A glutamine stands on one of the target's helices, able both to donate and to accept hydrogen bonds, with tyrosines and small nonpolar residues nearby. The target is a bacterial DUF4160 domain-containing protein, and the binder is a nanobody, numbered sequentially along its chain. Every structure and outcome here comes from computer prediction, with nothing measured in a lab.

Target sequence: MLLLPSIKVGAWRLVVIPGDHEPRHVHARYGSAEANEVVAEIAADGTVKIRRANRALSRAQVRRALELVAEYSAGLMQLWETYC

Starting nanobody: QVQLVESGGGLVQPRGSLRLSCAASGFVSSIAIMSWYRQAPGKEREMVSTIQMDDGSTNYSDSVKGRFTISRDNAKNTVYLHMNSLKPEDTAVYYCNAIAPGRSPWGQGTQVTVSS

Here is the predicted structure of the unmutated complex.
Amino acid sequence: MLLLPSIKVGAWRLVVIPGDHEPRHVHARYGSAEANEVVAEIAADGTVKIRRANRALSRAQVRRALELVAEYSAGLMQLWETYC
Amino acid sequence: QVQLVESGGGLVQPRGSLRLSCAASGFVSSIAIMSWYRQAPGKEREMVSTIQMDDGSTNYSDSVKGRFTISRDNAKNTVYLHMNSLKPEDTAVYYCNAIAPGRSPWGQGTQVTVSS
């Protein structure tokens, strides 16, 4: 099984899916369940826009996911460019 | 913040081996991923290998799987790339990269030349 390009931060894993389509986006996954995710777009300037969030995640969890995507936006853009 | 210094490049014959080192300094505890990339003349920079600093899991490009191994020495804040069975197509400048909050710094690069 291939490991997805990702950045692991605590219980979060910020995932880039190889070969995915524009616009550039990442999956911030909480714990082991892939469905517990926030999908966020990263603009060229590094700003982050939520695309969707699983309704099982609390507002605090969604806010944390977006903060992490923003904090790691340069690295996530680099992974996107590498694998997508 | 975080500085990266590569070393260990050089001239080597085909089927030879080299070990590259990337020494990290500064706020090293903030680094989430360390990686090796390479860029050959006239080509785009490509990923070679990565290591997750949290759990030590590794990933490799298909072109180097089975020949290269990434590892780390926590005591020295250093990541290594052990390169075996080298081929002329491995000739490139090898760069160390770190992904940290707010930053993705690069080292200066170290030249690896595999004679044809």
């Amino acid at each position: 099984m291939l490991l997805l390009p990702s950045i692991k931060v605590g219980a979060w894993r910020l995932v880039v899916i190889p070969g995915d389509h524009e616009p550039r986006h990442v999956h911030a996954r909480y714990g082991s369940a892939e469905a517990n995710e926030v999908v966020a777009e990263i603009a060229a300037d590094g700003t982050v826009k939520i695309r969707r969030a699983n309704r099982a995640l609390s507002r605090a969890q969604v806010r944390r996911a977006l903060e992490l995507v923003a904090e790691y936006s340069a690295g996530l853009m680099q992974l996107w460019e590498t694998y997508c | 913040q975080v500085q990266l210094v590569e070393s260990g490049g050089g001239l080597v014959q085909p089927r030879g081996s080299l070990r590259l080192s990337c020494a990290a300094s500064g706020f090293v505890s903030s680094i989430a991923i360390m990686s090796w990339y390479r860029q050959a003349p006239g080509k785009e920079r490509e990923m070679v290998s990565t290591i997750q600093m949290d759990d030590g899991s590794t990933n490799y490009s298909d072109s180097v799987k089975g020949r290269f191994t990434i590892s780390r020495d926590n005591a020295k804040n250093t990541v290594y790339l052990h390169m075996n069975s080298l081929k002329p197509e491995d000739t490139a400048v090898y760069y160390c990269n770190a992904i940290a909050p707010g930053r993705s710094p690069w080292g200066q690069g170290t030249q690896v030349t595999v004679s044809s």

The nanobody's CDR3 loop lies against the helix carrying that glutamine, target Gln78, while CDR2 meets the strand around target Lys8. Each variant is built on the running best and compared with it.

## Variant 1: positions 32 and 100

Judge the variant with alanine 32 to valine and alanine 100 to valine: does predicted binding drop?

Result: No, it climbs, and this becomes the running best. In CDR1, Ala32 only grazes target Ile7 and Tyr72, whereas Val32 rests against both. Position 100, in CDR3, brushes target Tyr72 either way. Better nonpolar filling may outweigh two hydrogen bonds lost elsewhere, though neither mutation is tested alone.

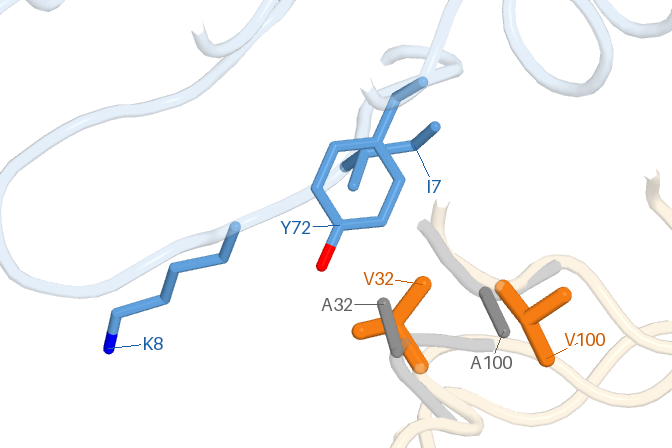
Alanine 32 to valine and alanine 100 to valine, with old side chains gray, new ones orange, and target Ile7, Lys8 and Tyr72 blue. Dashes in these pictures mark polar contacts in a single prediction; the text goes by what most predictions agree on, which may be fewer bonds.

## Variant 2: positions 54 and 104

In your view, do aspartate 54 to glutamate and serine 104 to proline push predicted affinity up or down?

Result: Up, and both are carried forward. In CDR2, the longer Glu54 lies along target Lys8, which Asp54 hardly reaches. In CDR3, Pro104 turns serine's glancing contact into packing against target Ala74, Gly75 and Gln78. A compact ring plausibly suits this flat stretch of helix, but the credit cannot be divided.

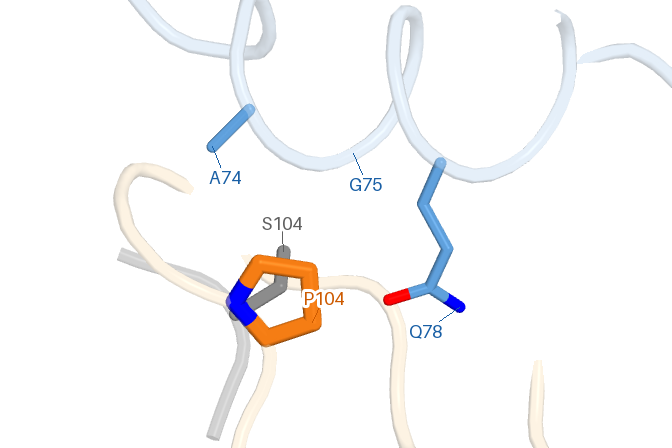
Serine 104 to proline beside target Ala74, Gly75 and Gln78.

## Variant 3: position 52

Would glutamine 52 to serine disrupt predicted binding?

Result: No, binding looks about the same, and the running best stands. Gln52 in CDR2 hydrogen-bonds to the backbone of target Ser6, while the shorter serine makes no lasting contact. That bond appears dispensable here.

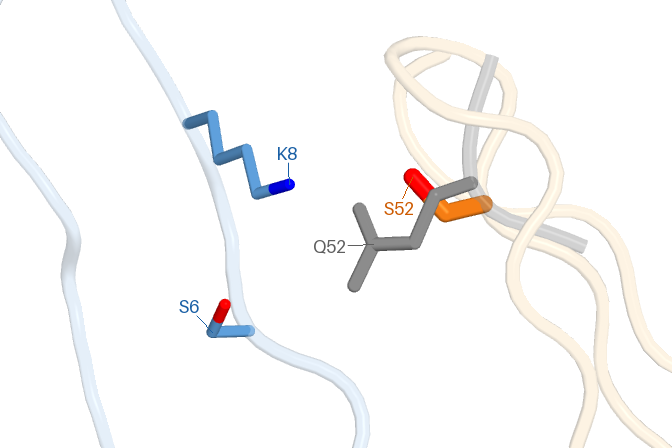
Glutamine 52 to serine near target Ser6 and Lys8.

## Variant 4: position 33

Consider isoleucine 33 to glycine: does modelled binding fall?

Result: Yes, steeply, so Ile33 stays. This CDR1 residue only skims target Ser6 and Ile7, and glycine loses even that. Contacts shift elsewhere, and framework Tyr37 loses its hydrogen bond to target Thr82. The isoleucine may matter mainly by supporting the nanobody's binding surface.

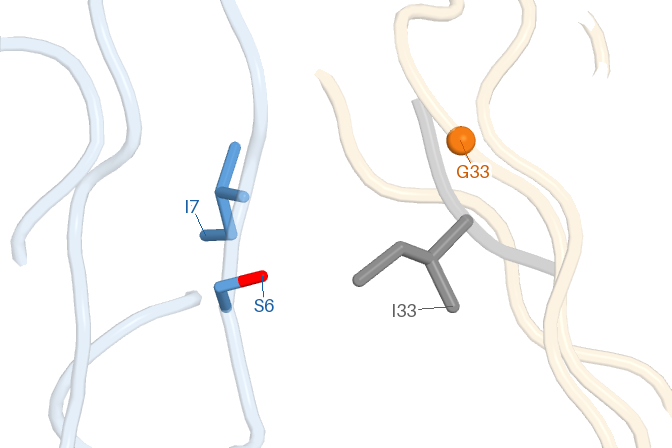
Isoleucine 33 to glycine near target Ser6 and Ile7.

## Variant 5: position 54

Which way would you expect glutamate 54 to leucine to move affinity?

Result: Neither way, the prediction suggests, so Glu54 remains. Leucine lies against target Lys8 just as glutamate does, and the binder's Gln52 joins in. Contact with lysine's hydrocarbon stem may be enough, without a negative charge.

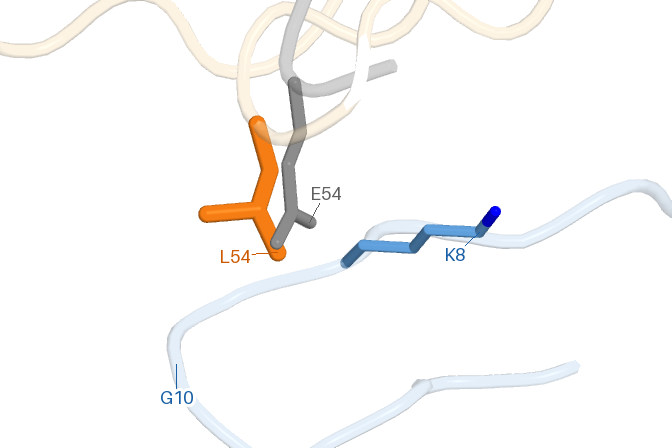
Glutamate 54 to leucine near target Lys8 and Gly10.

## Variant 6: position 97

Would asparagine 97 to tyrosine disturb the computed binding?

Result: Yes, it weakens, and the mutation is dropped. Asn97, at the base of CDR3, hydrogen-bonds to target Gln78, whereas tyrosine merely presses against it. The target's amide seems to prefer a small polar partner, and a new bond from the binder's Asn59 to target Tyr83 does not compensate.

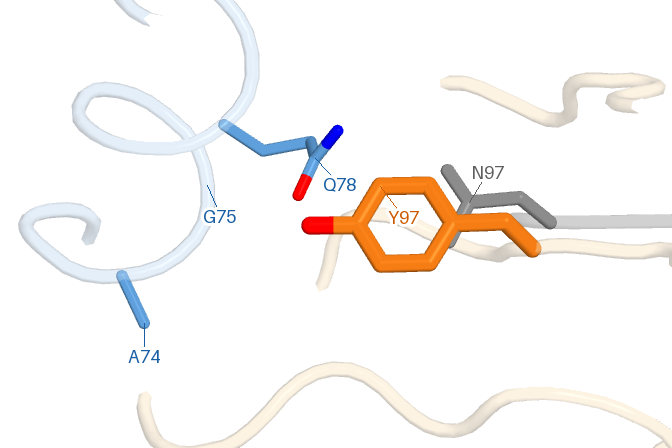
Asparagine 97 to tyrosine beside target Ala74, Gly75 and Gln78.

## Variant 7: position 33

Judge isoleucine 33 to proline: does predicted binding decline?

Result: Yes, sharply, and the running best is unchanged. Proline trades light contact with target Ser6 and Ile7 for packing on target Leu79, but the binder shifts and its Val32 leaves target Ile7. Glycine and proline both have unusual backbone preferences, so both may unsettle a shape that isoleucine maintains.

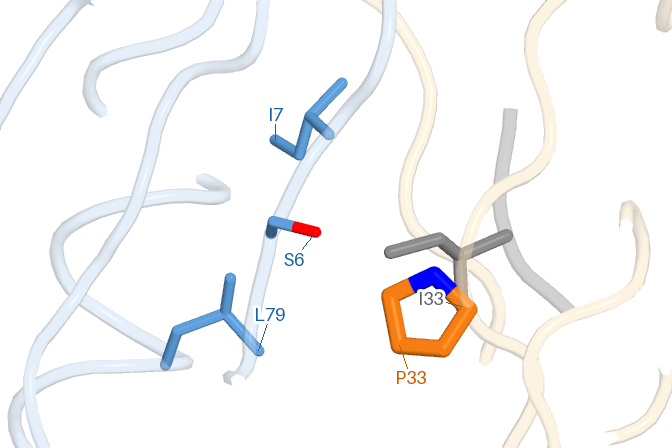
Isoleucine 33 to proline near target Ser6, Ile7 and Leu79.

## Variant 8: position 59

What is your opinion of asparagine 59 to isoleucine: is predicted affinity higher or lower?

Result: Higher, making this the running best. Asn59 in CDR2 touches target Leu3, while isoleucine settles against target Leu4 and Pro5. The binder's Tyr37 also gains packing on target Thr82. A branched hydrophobic side chain is a natural match for this greasy loop.

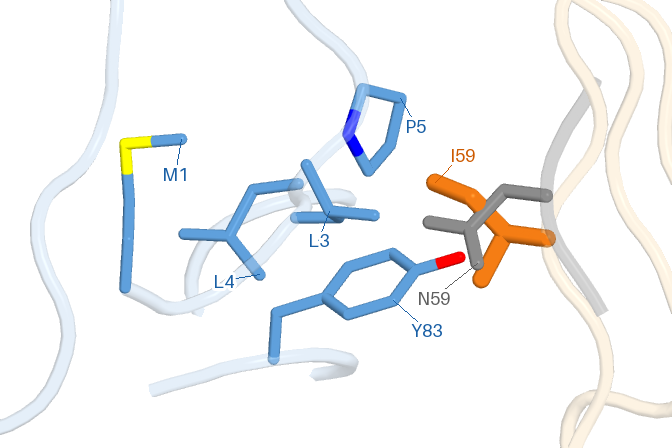
Asparagine 59 to isoleucine with target Met1, Leu3, Leu4, Pro5 and Tyr83.

## Variant 9: position 101

Would proline 101 to asparagine disrupt modelled binding?

Result: Yes, severely, so Pro101 stays. Both residues pack from CDR3 against target Glu71 and Tyr72, and asparagine even adds a hydrogen bond to that glutamate. Yet distant contacts with target Pro5, Thr82 and Tyr83 are lost. Proline's rigidity may help seat the whole binder.

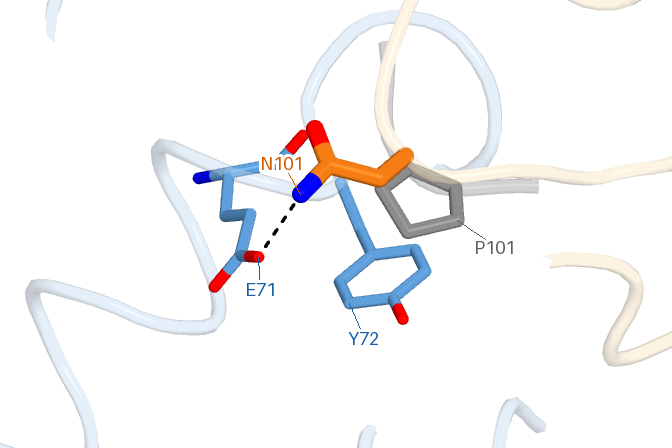
Proline 101 to asparagine beside target Glu71 and Tyr72.

## Variant 10: positions 99 and 100

Weigh isoleucine 99 to alanine with valine 100 to threonine: does predicted binding drop?

Result: Yes, drastically, and neither is kept. Ile99 in CDR3 normally packs between target Ile7 and Gly75, while Val100 grazes target Tyr72. The variant has no reliable placement, so its contacts cannot be read. Losing nonpolar bulk at 99 is a plausible cause, but it is not isolated.

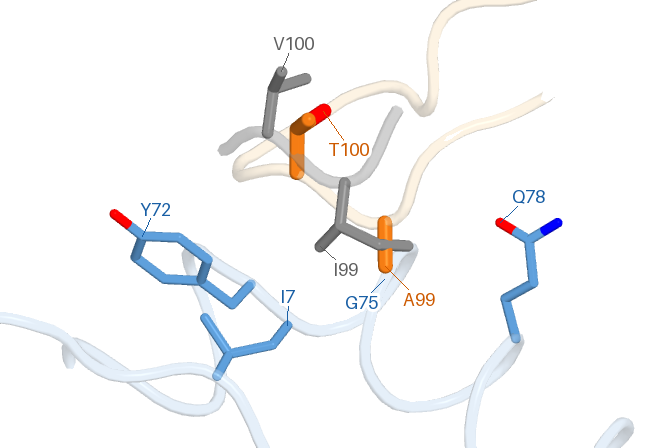
Isoleucine 99 to alanine and valine 100 to threonine, with target Ile7, Tyr72, Gly75 and Gln78.

## Variant 11: position 59

Do you think isoleucine 59 to proline raises or lowers computed affinity?

Result: It lowers it, so Ile59 remains. Proline gives up target Leu4 and Pro5 and only brushes target Leu3. The binder's Thr50 also loses its hydrogen bond to target Tyr83. Being nonpolar seems insufficient here without isoleucine's reach and shape.

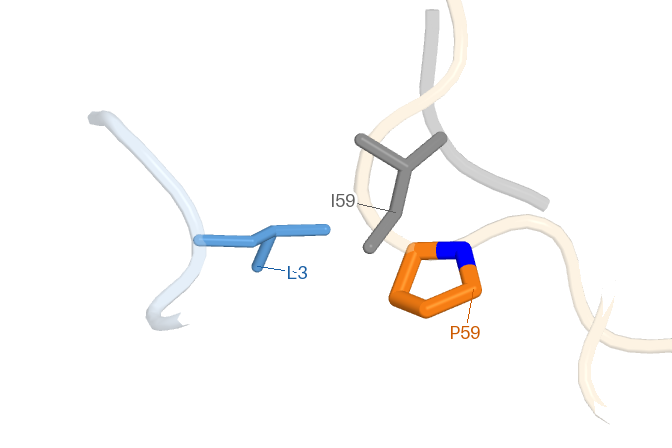
Isoleucine 59 to proline near target Leu3, with the old binder laid onto the new pose.

## Variant 12: positions 103 and 104

Would arginine 103 to tyrosine with proline 104 to alanine harm predicted binding?

Result: Yes, greatly, and both are discarded. Position 103 in CDR3 skims target Ala74 either way. Ala104 retains only a faint touch on target Gln78, where proline covers three helix residues, and contacts with target Thr82 and Tyr83 also go. Losing the ring is the likelier explanation, though the tyrosine may contribute.

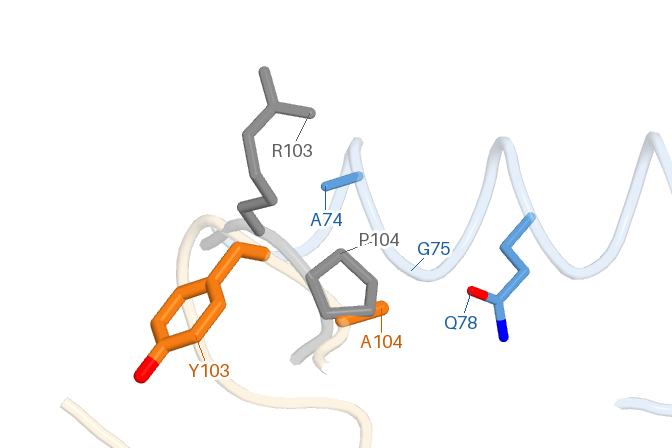
Arginine 103 to tyrosine and proline 104 to alanine beside target Ala74, Gly75 and Gln78.

## Variant 13: positions 59 and 97

Judge isoleucine 59 to tyrosine with asparagine 97 to serine: does modelled binding fall?

Result: Yes, it falls, and the running best stands. Ser97 preserves the hydrogen bond to target Gln78, but Tyr59 moves off target Leu4 and Pro5 onto Leu3. Hydrogen bonds to target Thr82 and Tyr83 disappear. The large ring may fit poorly, although serine cannot be cleared.

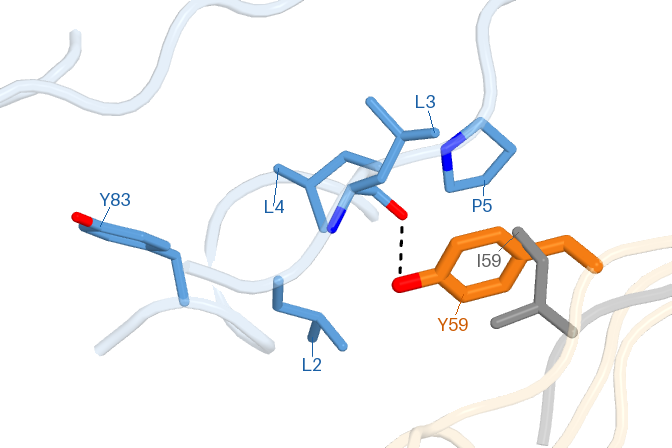
Isoleucine 59 to tyrosine with target Leu2, Leu3, Leu4, Pro5 and Tyr83.

## Variant 14: positions 32 and 54

Would you say valine 32 to alanine and glutamate 54 to aspartate send predicted affinity up or down?

Result: Down, so neither reversion is kept. Ala32 holds target Ile7 but loses Tyr72. In the running best, Glu54 packs on target Lys8 and forms a salt bridge with target Arg13, and Asp54 keeps both while adding a bridge to the lysine. The extra charge pairing does not rescue the variant, which hints that nonpolar filling matters more.

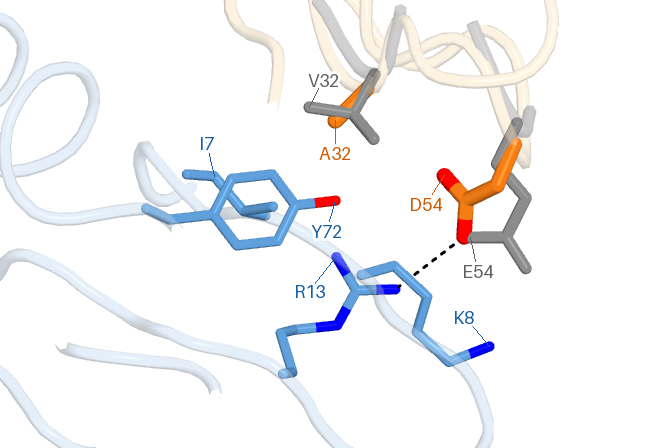
Valine 32 to alanine and glutamate 54 to aspartate, with target Ile7, Lys8, Arg13 and Tyr72.

## Variant 15: positions 100 and 102

Would valine 100 to arginine with glycine 102 to arginine disrupt computed binding?

Result: Yes, heavily, and both are dropped. Position 100 still grazes target Tyr72, and position 102 keeps its backbone hydrogen bond to the backbone of target Glu71. These local contacts do not explain the decline. Two long, charged side chains may distort CDR3, since distant contacts with target Pro5, Thr82 and Tyr83 are lost.

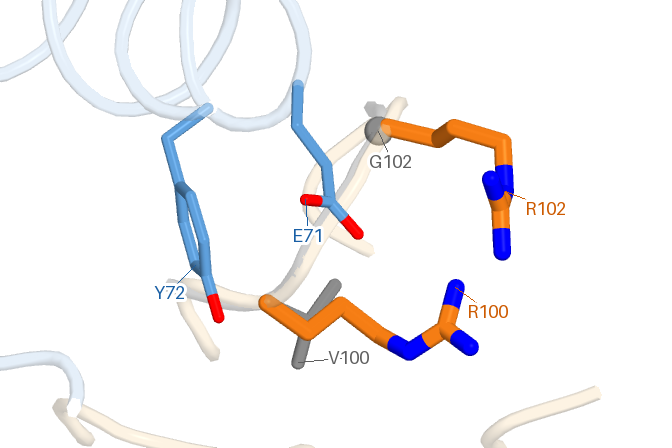
Valine 100 to arginine and glycine 102 to arginine beside target Glu71 and Tyr72.

## Variant 16: positions 99 and 100

Assess isoleucine 99 to leucine with valine 100 to alanine: does predicted binding drop?

Result: Yes, dramatically, leaving the running best in place. No dependable arrangement emerges to replace Ile99's packing on target Ile7 and Gly75 or Val100's light touch on target Tyr72. The starting nanobody docks with Ala100, so suspicion falls on leucine, which has isoleucine's size but branches differently. That remains an inference from paired mutations.

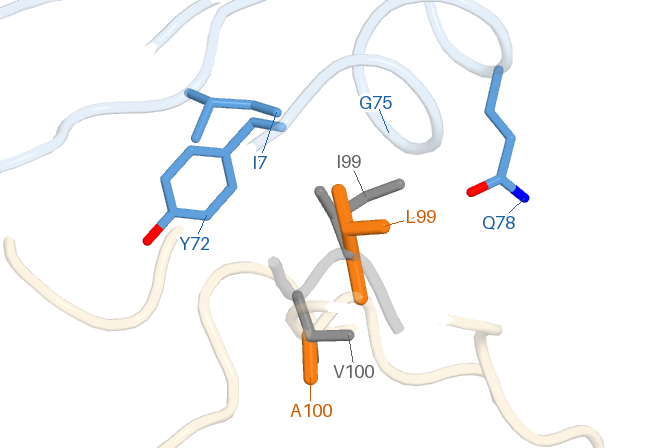
Isoleucine 99 to leucine and valine 100 to alanine, with target Ile7, Tyr72, Gly75 and Gln78.

## Variant 17: positions 52 and 104

How do you think glutamine 52 to tyrosine and proline 104 to serine move predicted affinity?

Result: Far down, and neither is carried forward. Tyr52 keeps the hydrogen bond to the backbone of target Ser6 but packs on target Leu3 instead of Pro5. Ser104 hydrogen-bonds to target Gln78 while surrendering proline's packing along the helix. The binder's Val32 and Ile59 lose contacts too, and either mutation could be responsible.

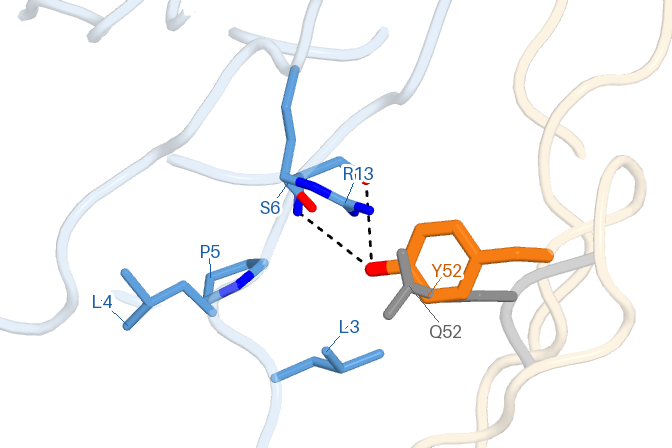
Glutamine 52 to tyrosine with target Leu3, Leu4, Pro5, Ser6 and Arg13.

## What the predictions favor

The overall best is variant 8, which carries Val32, Glu54, Ile59, Val100 and Pro104. Its predicted binding is far better than the starting nanobody's, and its interface is modelled with confidence.

Final nanobody: QVQLVESGGGLVQPRGSLRLSCAASGFVSSIVIMSWYRQAPGKEREMVSTIQMEDGSTIYSDSVKGRFTISRDNAKNTVYLHMNSLKPEDTAVYYCNAIVPGRPPWGQGTQVTVSS

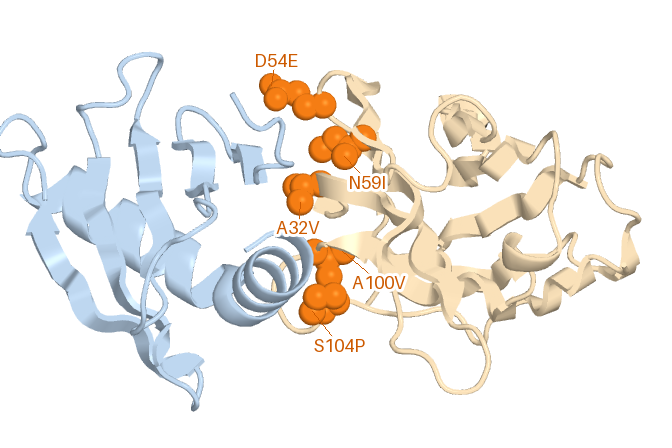
The final complex, with the target pale blue, the binder pale orange, and side chains that differ from the start as orange spheres.

Against the target's helix, the predictions favor a compact, firm CDR3. That means Ile99 between target Ile7 and Gly75, Pro101 on target Glu71 and Tyr72, Gly102 bonding to the target backbone, and Pro104 over target Ala74, Gly75 and Gln78. Position 97 suits a small polar partner for target Gln78.

Around that core, they favor branched nonpolar residues: Val32 on target Ile7 and Tyr72, Ile59 on target Leu4 and Pro5, and Ile33 as likely support. The binder's Tyr37, Met47 and Thr50 hold the region around target Thr82 and Tyr83, though they are never varied. There is more freedom in CDR2, where serine is tolerated at 52 and leucine at 54.

The predictions discourage glycine or proline at 33, proline at 59, tyrosine at 97, and asparagine at 101. With less certainty, because the mutations come in pairs, they also discourage replacing Ile99 or Pro104, placing tyrosine at 52 or 59, and putting arginines at 100 and 102. An added hydrogen bond or salt bridge is not predicted to make up for lost fit.